The target was a bacterial protein containing a TipAS antibiotic-recognition domain. Its site was mostly helical, with aromatic and aliphatic side chains interspersed with polar and charged ones.

Target sequence: MNFEKEVKERWGNTEAYAEFNEKTKDYSKERFADINAGLEYIFRDFAELMQSGAEPISAEAQALVKKLQEYITENYYTCTDEILKGLGQMYVADDRLKDNIDKYADGTAEFVSKAIRIYCE

Starting minibinder, 65 residues: SREEREQAAFLAALQLAIKIVEELIESGELDEDDDDEIQEVLMEAIEEYFEYFLEFLEEQEEEQQ

Backbone model:
Amino acid sequence: MNFEKEVKERWGNTEAYAEFNEKTKDYSKERFADINAGLEYIFRDFAELMQSGAEPISAEAQALVKKLQEYITENYYTCTDEILKGLGQMYVADDRLKDNIDKYADGTAEFVSKAIRIYCE
Amino acid sequence: SREEREQAAFLAALQLAIKIVEELIESGELDEDDDDEIQEVLMEAIEEYFEYFLEFLEEQEEEQQ
């Protein structure tokens, strides 16, 4: 519980928190579900591309990374390349994030992570 | 930058928190019509995971040096 309090105090004074809070202050469960569904649709596209035999460096994979970055910027807050790079690292580090992405095909989270790393070079 | 690592950690925490809320609604442990409770659970989950993800990113930064 003290850990949670410190996170709120530290993060709550950032511009990112202010931007997020203003955008989501009145969001309903339906709005959050819509935003999440759009994100999962992008991961599904990554899985389909991977299954077709595409490499993470391919133009198609790189276009999907751009789509992901634009989606986050539109619905959350400005997602710079550095922010996106960190997100890609966490997709393979946390089992729950990884399993959610891999529900479309095994290895999708690693494919996405590699594609993001290449995009952010 | 430190600010960008904080923002990345927040996004990961948010994505995980949304997933958890959806699972709680599906299991019936969270009422899908109680928007105040949903927001409370969402924010609590975000706060719990934010520091975990930030520490992960700080460790990754050190490994790249």
């Amino acid at each position: 519980m003290n850990f949670e309090k410190e996170v709120k105090e530290r993060w709550g004074n950032t511009e990112a928190y202010a931007e997020f809070n203003e955008k989501t202050k009145d969001y309903s469960k339906e709005r959050f579900a819509d935003i999440n569904a759009g994100l999962e649709y992008i991961f599904r596209d990554f899985a389909e591309l991977m299954q077709s035999g595409a490499e993470p460096i391919s133009a198609e994979a790189q276009a999907l990374v751009k789509k992901l970055q634009e989606y986050i910027t539109e619905n959350y807050y400005t997602c710079t390349d550095e922010i996106l790079k960190g997100l890609g690292q966490m997709y393979v580090a946390d089992d729950r994030l990884k399993d959610n992405i891999d529900k479309y095909a095994d290895g999708t989270a690693e494919f996405v992570s590699k594609a993001i790393r290449i995009y952010c070079e | 930058s430190r600010e960008e690592r904080e923002q990345a950690a927040f996004l990961a925490a948010l994505q995980l928190a949304i997933k958890i809320v959806e699972e709680l609604i599906e299991s019936g442990e969270l009422d899908e019509d109680d928007d105040d409770e949903i927001q409370e659970v969402l924010m609590e989950a975000i706060e719990e995971y934010f520091e975990y993800f930030l520490e992960f990113l700080e460790e990754q930064e050190e490994e790249q040096q």

All structures and changes in binding were computed, and none was checked by experiment. Each mutant of this two-helix binder was compared with the template, the best design up to that point.

Leu16Tyr with Glu22His came out behind in the prediction. In the template, Leu16 had rested against target Arg96 and Glu22 had hydrogen-bonded to target Asn36. The mutant could not be placed reliably, so the fate of those contacts was unknown.

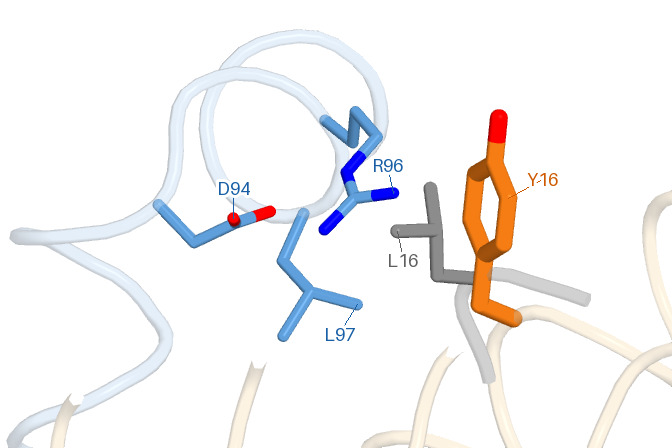
Leu16Tyr near target Asp94, Arg96 and Leu97, with the old side chain gray, the new one orange and target residues blue. Throughout, dashed lines are the polar contacts of just the one model drawn; the text follows the consensus of the predictions, so the two can differ.

Leu11Met and Gln15Gly decreased predicted affinity sharply. Binder Leu11 had sat among target Ile72, Tyr76 and Leu87, while Gln15 had hydrogen-bonded to target Tyr91. No dependable pose emerged, but glycine has no side chain to make that bond and tends to loosen helices.

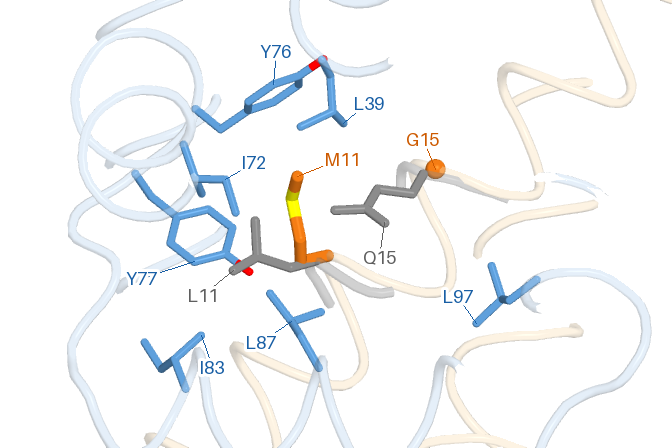
Leu11Met and Gln15Gly with target Leu39, Ile72, Tyr76 and Leu87.

Glu6Gln and Leu14His strengthened the modelled interaction, and both entered the template. His14 kept leucine's contact with target Tyr76, added a hydrogen bond to it and reached target Phe32, suggesting that a polar ring suited this aromatic patch. Gln6 also met target Trp11 and the binder shifted, so the credit could not be divided.

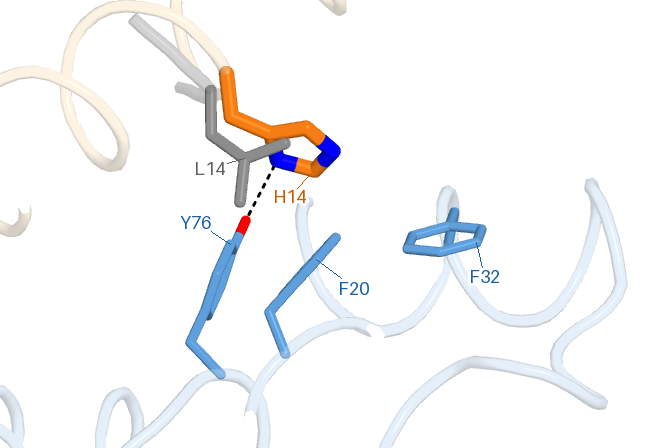
Leu14His beside target Phe20, Phe32 and Tyr76.

With Gln7Lys, Gln15Met and Ile18Arg, predicted affinity decreased. Lys7 gained a salt bridge to target Glu19, but Met15 lost the hydrogen bond to target Tyr91, and position 18 moved from target Asn36 to Phe32. The missing bond may have outweighed the new charge pair.

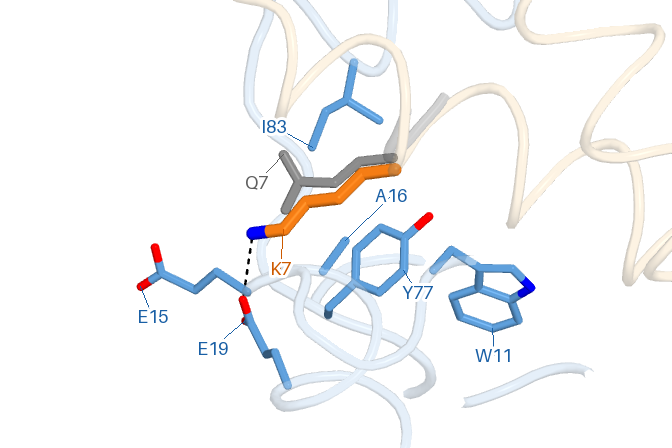
Gln7Lys among target Ala16, Glu19, Tyr77 and Ile83.

The mutant carrying Ala12Gly and Tyr52Glu came out ahead in the prediction and became the template. Gly12 only grazed target Met90, where alanine had packed. Glu52 exchanged tyrosine's contact with target Asp94 for a salt bridge to target Arg96, plausibly worth the repulsion from that nearby aspartate.

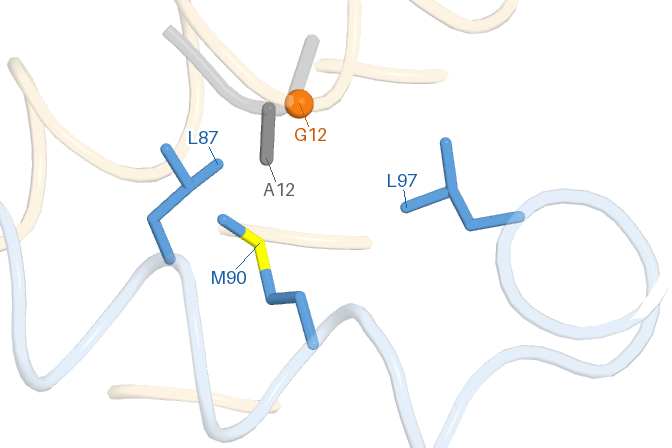
Ala12Gly facing target Leu87, Met90 and Leu97.

Ile46Tyr and Glu52Gln made the modelled interaction much weaker. Tyr46 found target Trp11, but neutral Gln52 gave up the bridge to target Arg96, and binder Gln15 no longer packed against target Tyr91. The added aromatic contact apparently could not compensate.

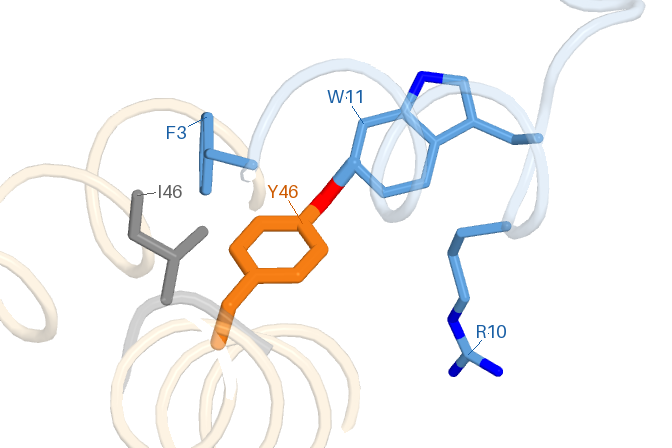
Ile46Tyr near target Phe3, Arg10 and Trp11.

Ile38Tyr plus Phe56Arg decreased predicted affinity. Position 38 stayed against target Lys29. Phe56 had covered target Gln89, Met90 and Ala93, whereas arginine bonded to the target's Ala93 backbone and Asp94 side chain. Polar links that compete with water may have been a poor exchange for ring packing.

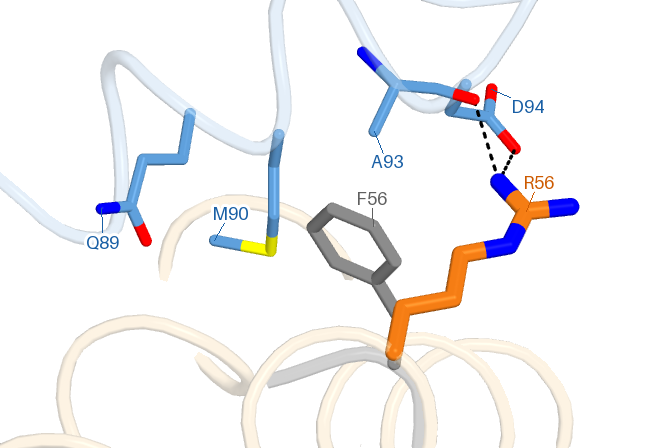
Phe56Arg over target Gln89, Met90, Ala93 and Asp94.

Gln15Ala with Glu51Gln fell far behind in the prediction. Ala15 was too short to hold target Leu39 and Tyr91, and Gln51 lacked the charge for the salt bridge to target Arg10. Either loss could have mattered.

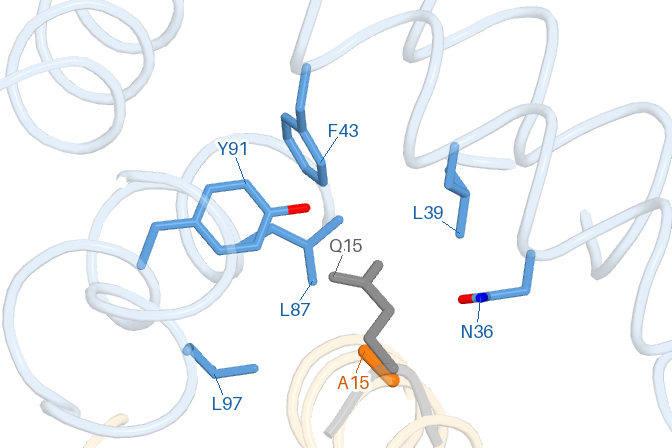
Gln15Ala with target Leu39, Tyr91 and Leu97.

After Ser1His and Leu11Val, the modelled interaction got weaker. Position 1 lost only a glancing contact with target Glu82, and Val11 retained target Ile72, Tyr76, Tyr77 and Leu87. The contacts did not explain the result, though valine is smaller than leucine and less suited to helices.

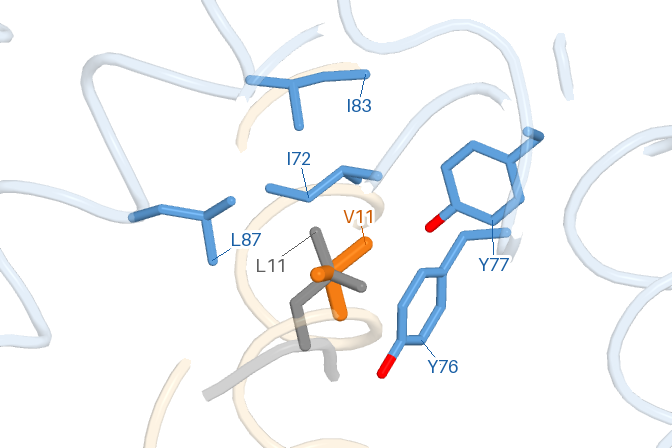
Leu11Val among target Ile72, Tyr76, Tyr77 and Leu87.

Phe10Tyr, Leu16Asp and Leu57Ile together decreased predicted affinity greatly. Phe10 had lain among the target's aromatic rings, Leu16 against target Arg96, and Leu57 against target Gly86 and Met90. The mutant's placement was too uncertain to show which patch suffered.

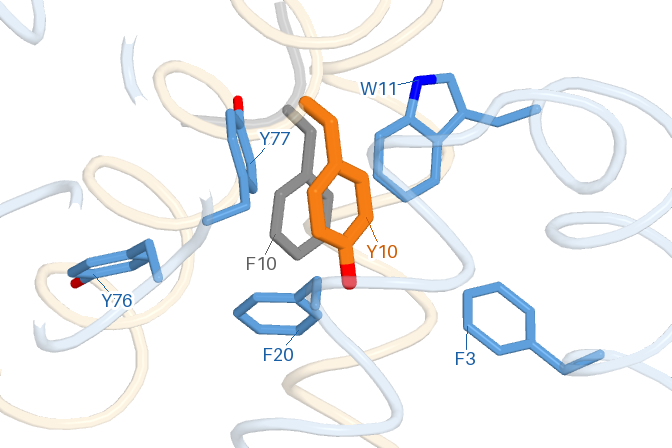
Phe10Tyr near target Trp11, Phe20, Tyr76 and Tyr77.

Phe10Val, Leu16Met and Phe50Tyr left the modelled interaction far weaker. Where Phe10 had touched target Trp11, Phe20, Tyr76 and Tyr77, valine kept only Phe20. Tyr50 also left target Trp11, while Met16 added target Leu97. Thinner packing against the target's rings was a likely cost.

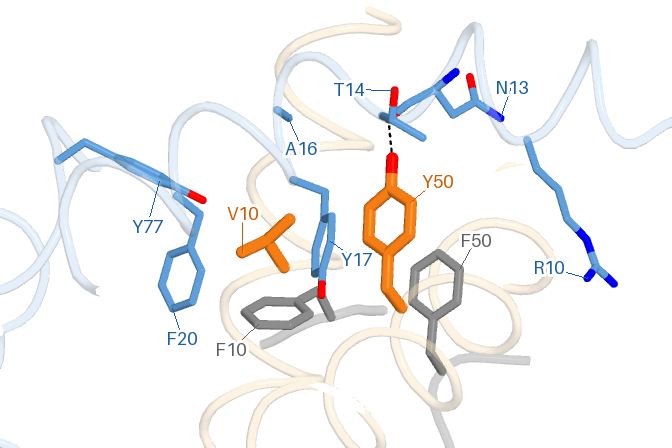
Phe10Val and Phe50Tyr with target Thr14, Tyr17, Phe20 and Tyr77.

The Gln6Glu and His14Ala mutant came out far behind in the prediction. Glu6 formed a salt bridge with target Arg10, but Ala14 lost target Phe32 and the hydrogen bond to target Tyr76. Binder Glu4 and Gln7 lost hydrogen bonds too, suggesting that histidine had helped seat the first helix.

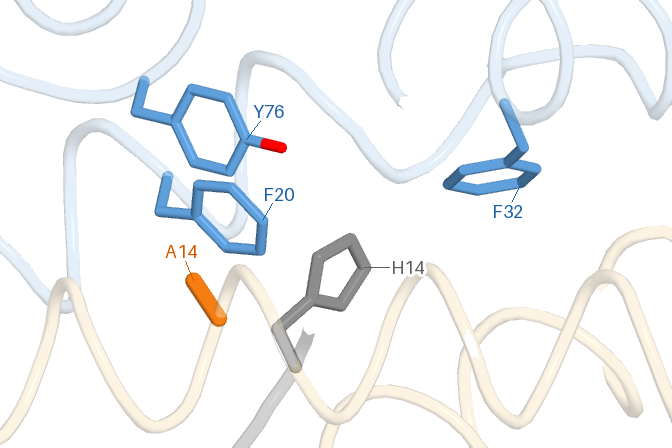
His14Ala beside target Phe20, Phe32 and Tyr76.

Ser1Arg, Leu11Ile and Leu16Glu brought a large decrease in predicted affinity. Position 1 still skimmed target Glu82, while Ile11 lost target Ile72. Glu16 paired with target Arg96 but also lay near target Asp94, so both poorer fit and repulsion may have contributed.

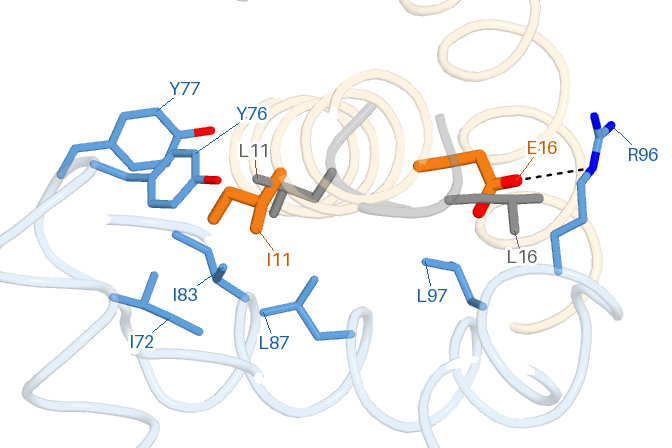
Leu11Ile and Leu16Glu with target Ile72, Tyr76, Leu87 and Arg96.

With Ala9Val and Lys19Thr, the modelled interaction weakened markedly. Local contacts explained little, as position 9 still brushed target Met90 and position 19 still met target Asn100. Binder Phe56, however, lost target Gln89 and Met90, hinting at an indirect effect.

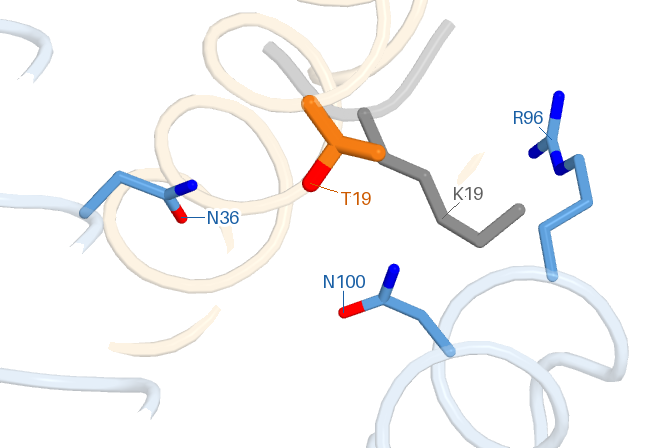
Lys19Thr near target Asn36, Arg96 and Asn100.

Ile38Leu and Glu52His decreased predicted affinity steeply. Leu38 preserved the contact with target Lys29, but His52 found no lasting partner. The broken salt bridge to target Arg96 seemed the likelier cause.

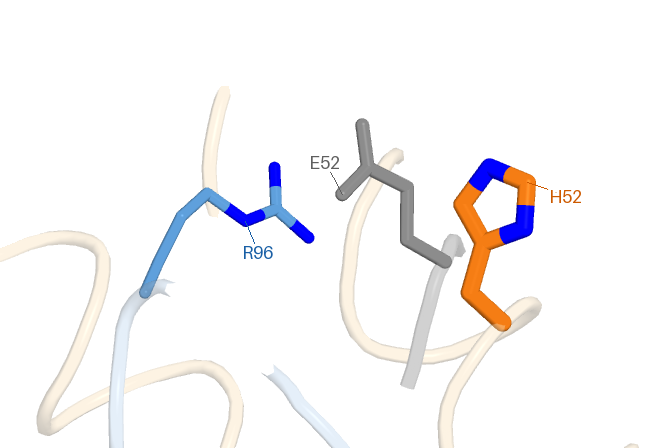
Glu52His opposite target Arg96.

Gln7Lys, Phe10Ile and Ile46Arg increased predicted affinity, and all three swaps joined the template. Lys7 added a salt bridge to target Glu19, and Ile10 left target Trp11, Tyr76 and Tyr77 to lie against Ala16, Tyr17 and Phe20. Position 46, previously unengaged, now hydrogen-bonded to target Tyr17 and packed against it and Phe20. Binder Lys7 had also appeared in a rejected mutant, so the combination probably mattered.

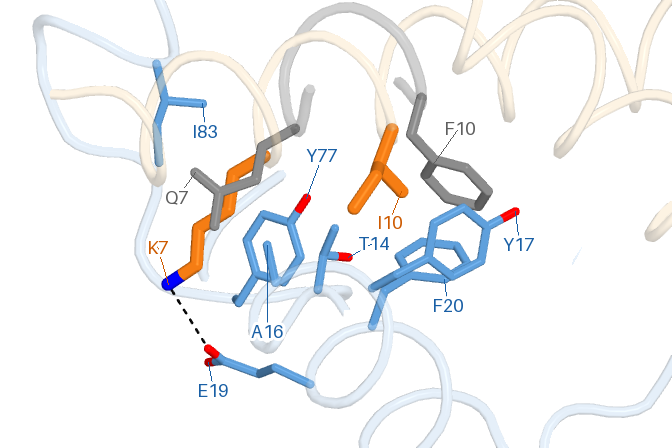
Gln7Lys and Phe10Ile with target Ala16, Tyr17, Glu19 and Phe20.

Gln15Asp with Phe56Asn weakened the modelled interaction greatly. The shorter Asp15 scarcely reached target Leu39 and Tyr91 and lost the hydrogen bond. Asn56 abandoned target Gln89, Met90 and Ala93, so both helices gave up packing.

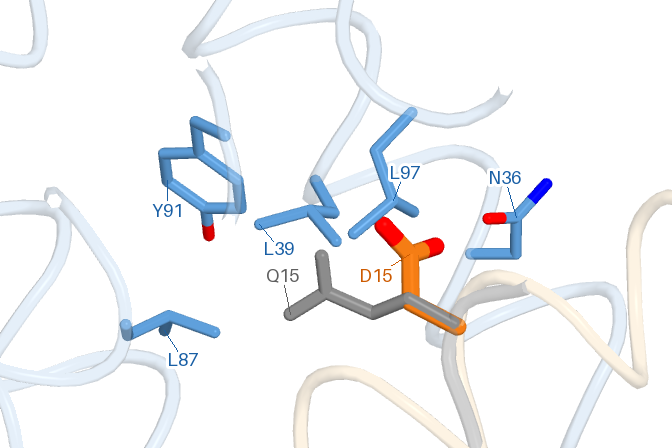
Gln15Asp near target Leu39, Tyr91 and Leu97.

Ser1Asn and Gly12Tyr put the mutant far behind in the prediction. Position 1 changed little. Tyr12 packed widely, including against target Leu87, Met90 and Tyr91, and made hydrogen bonds of its own. Yet binder Gln15 lost its hold on target Tyr91, as though the bulky ring had crowded it out.

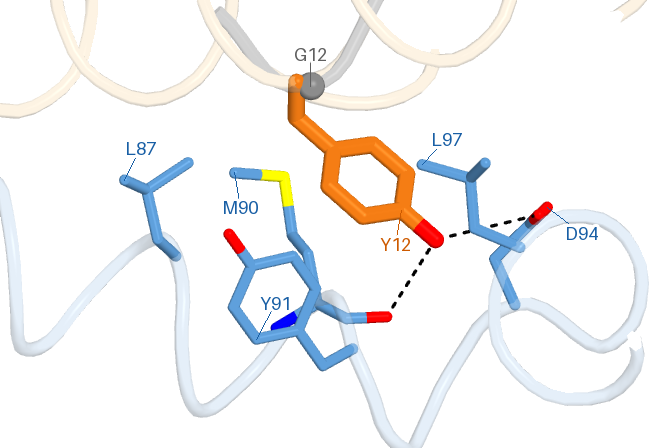
Gly12Tyr among target Leu87, Met90, Tyr91, Asp94 and Leu97.

Under Ile10Phe and Glu52Tyr, predicted affinity decreased sharply. Phe10 returned to target Trp11 and Tyr77, while binder Arg46 lost its hydrogen bond to target Tyr17. Tyr52 forfeited the bridge to target Arg96, so either reversion could have been responsible.

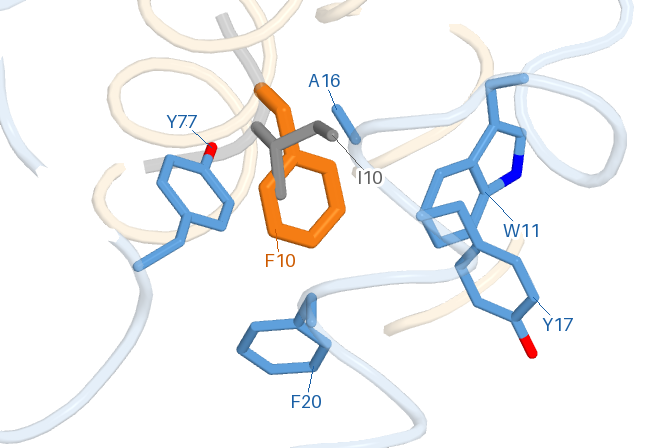
Ile10Phe with target Trp11, Tyr17, Phe20 and Tyr77.

The best design carried Glu6Gln, Gln7Lys, Phe10Ile, Ala12Gly, Leu14His, Ile46Arg and Tyr52Glu. It came out far ahead of the start in the prediction, with a confidently modelled interface.

Final sequence: SREERQKAAILGAHQLAIKIVEELIESGELDEDDDDEIQEVLMEAREEYFEEFLEFLEEQEEEQQ

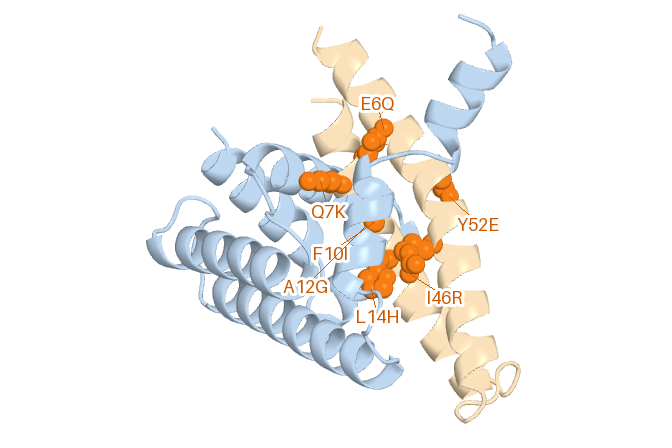
The final complex, with the target pale blue, the binder pale orange and side chains that differ from the start as orange spheres.

Because swaps always came in groups, the preferences at single positions remained inferences. On the binder's first helix, the predictions favored leucine at 11 against target Ile72, Tyr76 and Tyr77. They also favored side chains that could both pack and hydrogen-bond: histidine at 14 for target Tyr76, and glutamine at 15 for target Tyr91. Around these they preferred a very small residue at 12, leucine at 16, and lysine at 7 facing target Glu19.

On the second helix, they favored arginine at 46, sharing target Tyr17 and Phe20 with binder Ile10, and glutamate at 52 for target Arg96. Binder Phe53, Phe56 and Leu57 supplied hydrophobic cover around target Met90. The predictions disfavored mutants that replaced binder Leu11 or Gln15, removed the charge at 52, put bulk at 12 or made 56 polar, even when new contacts appeared in exchange.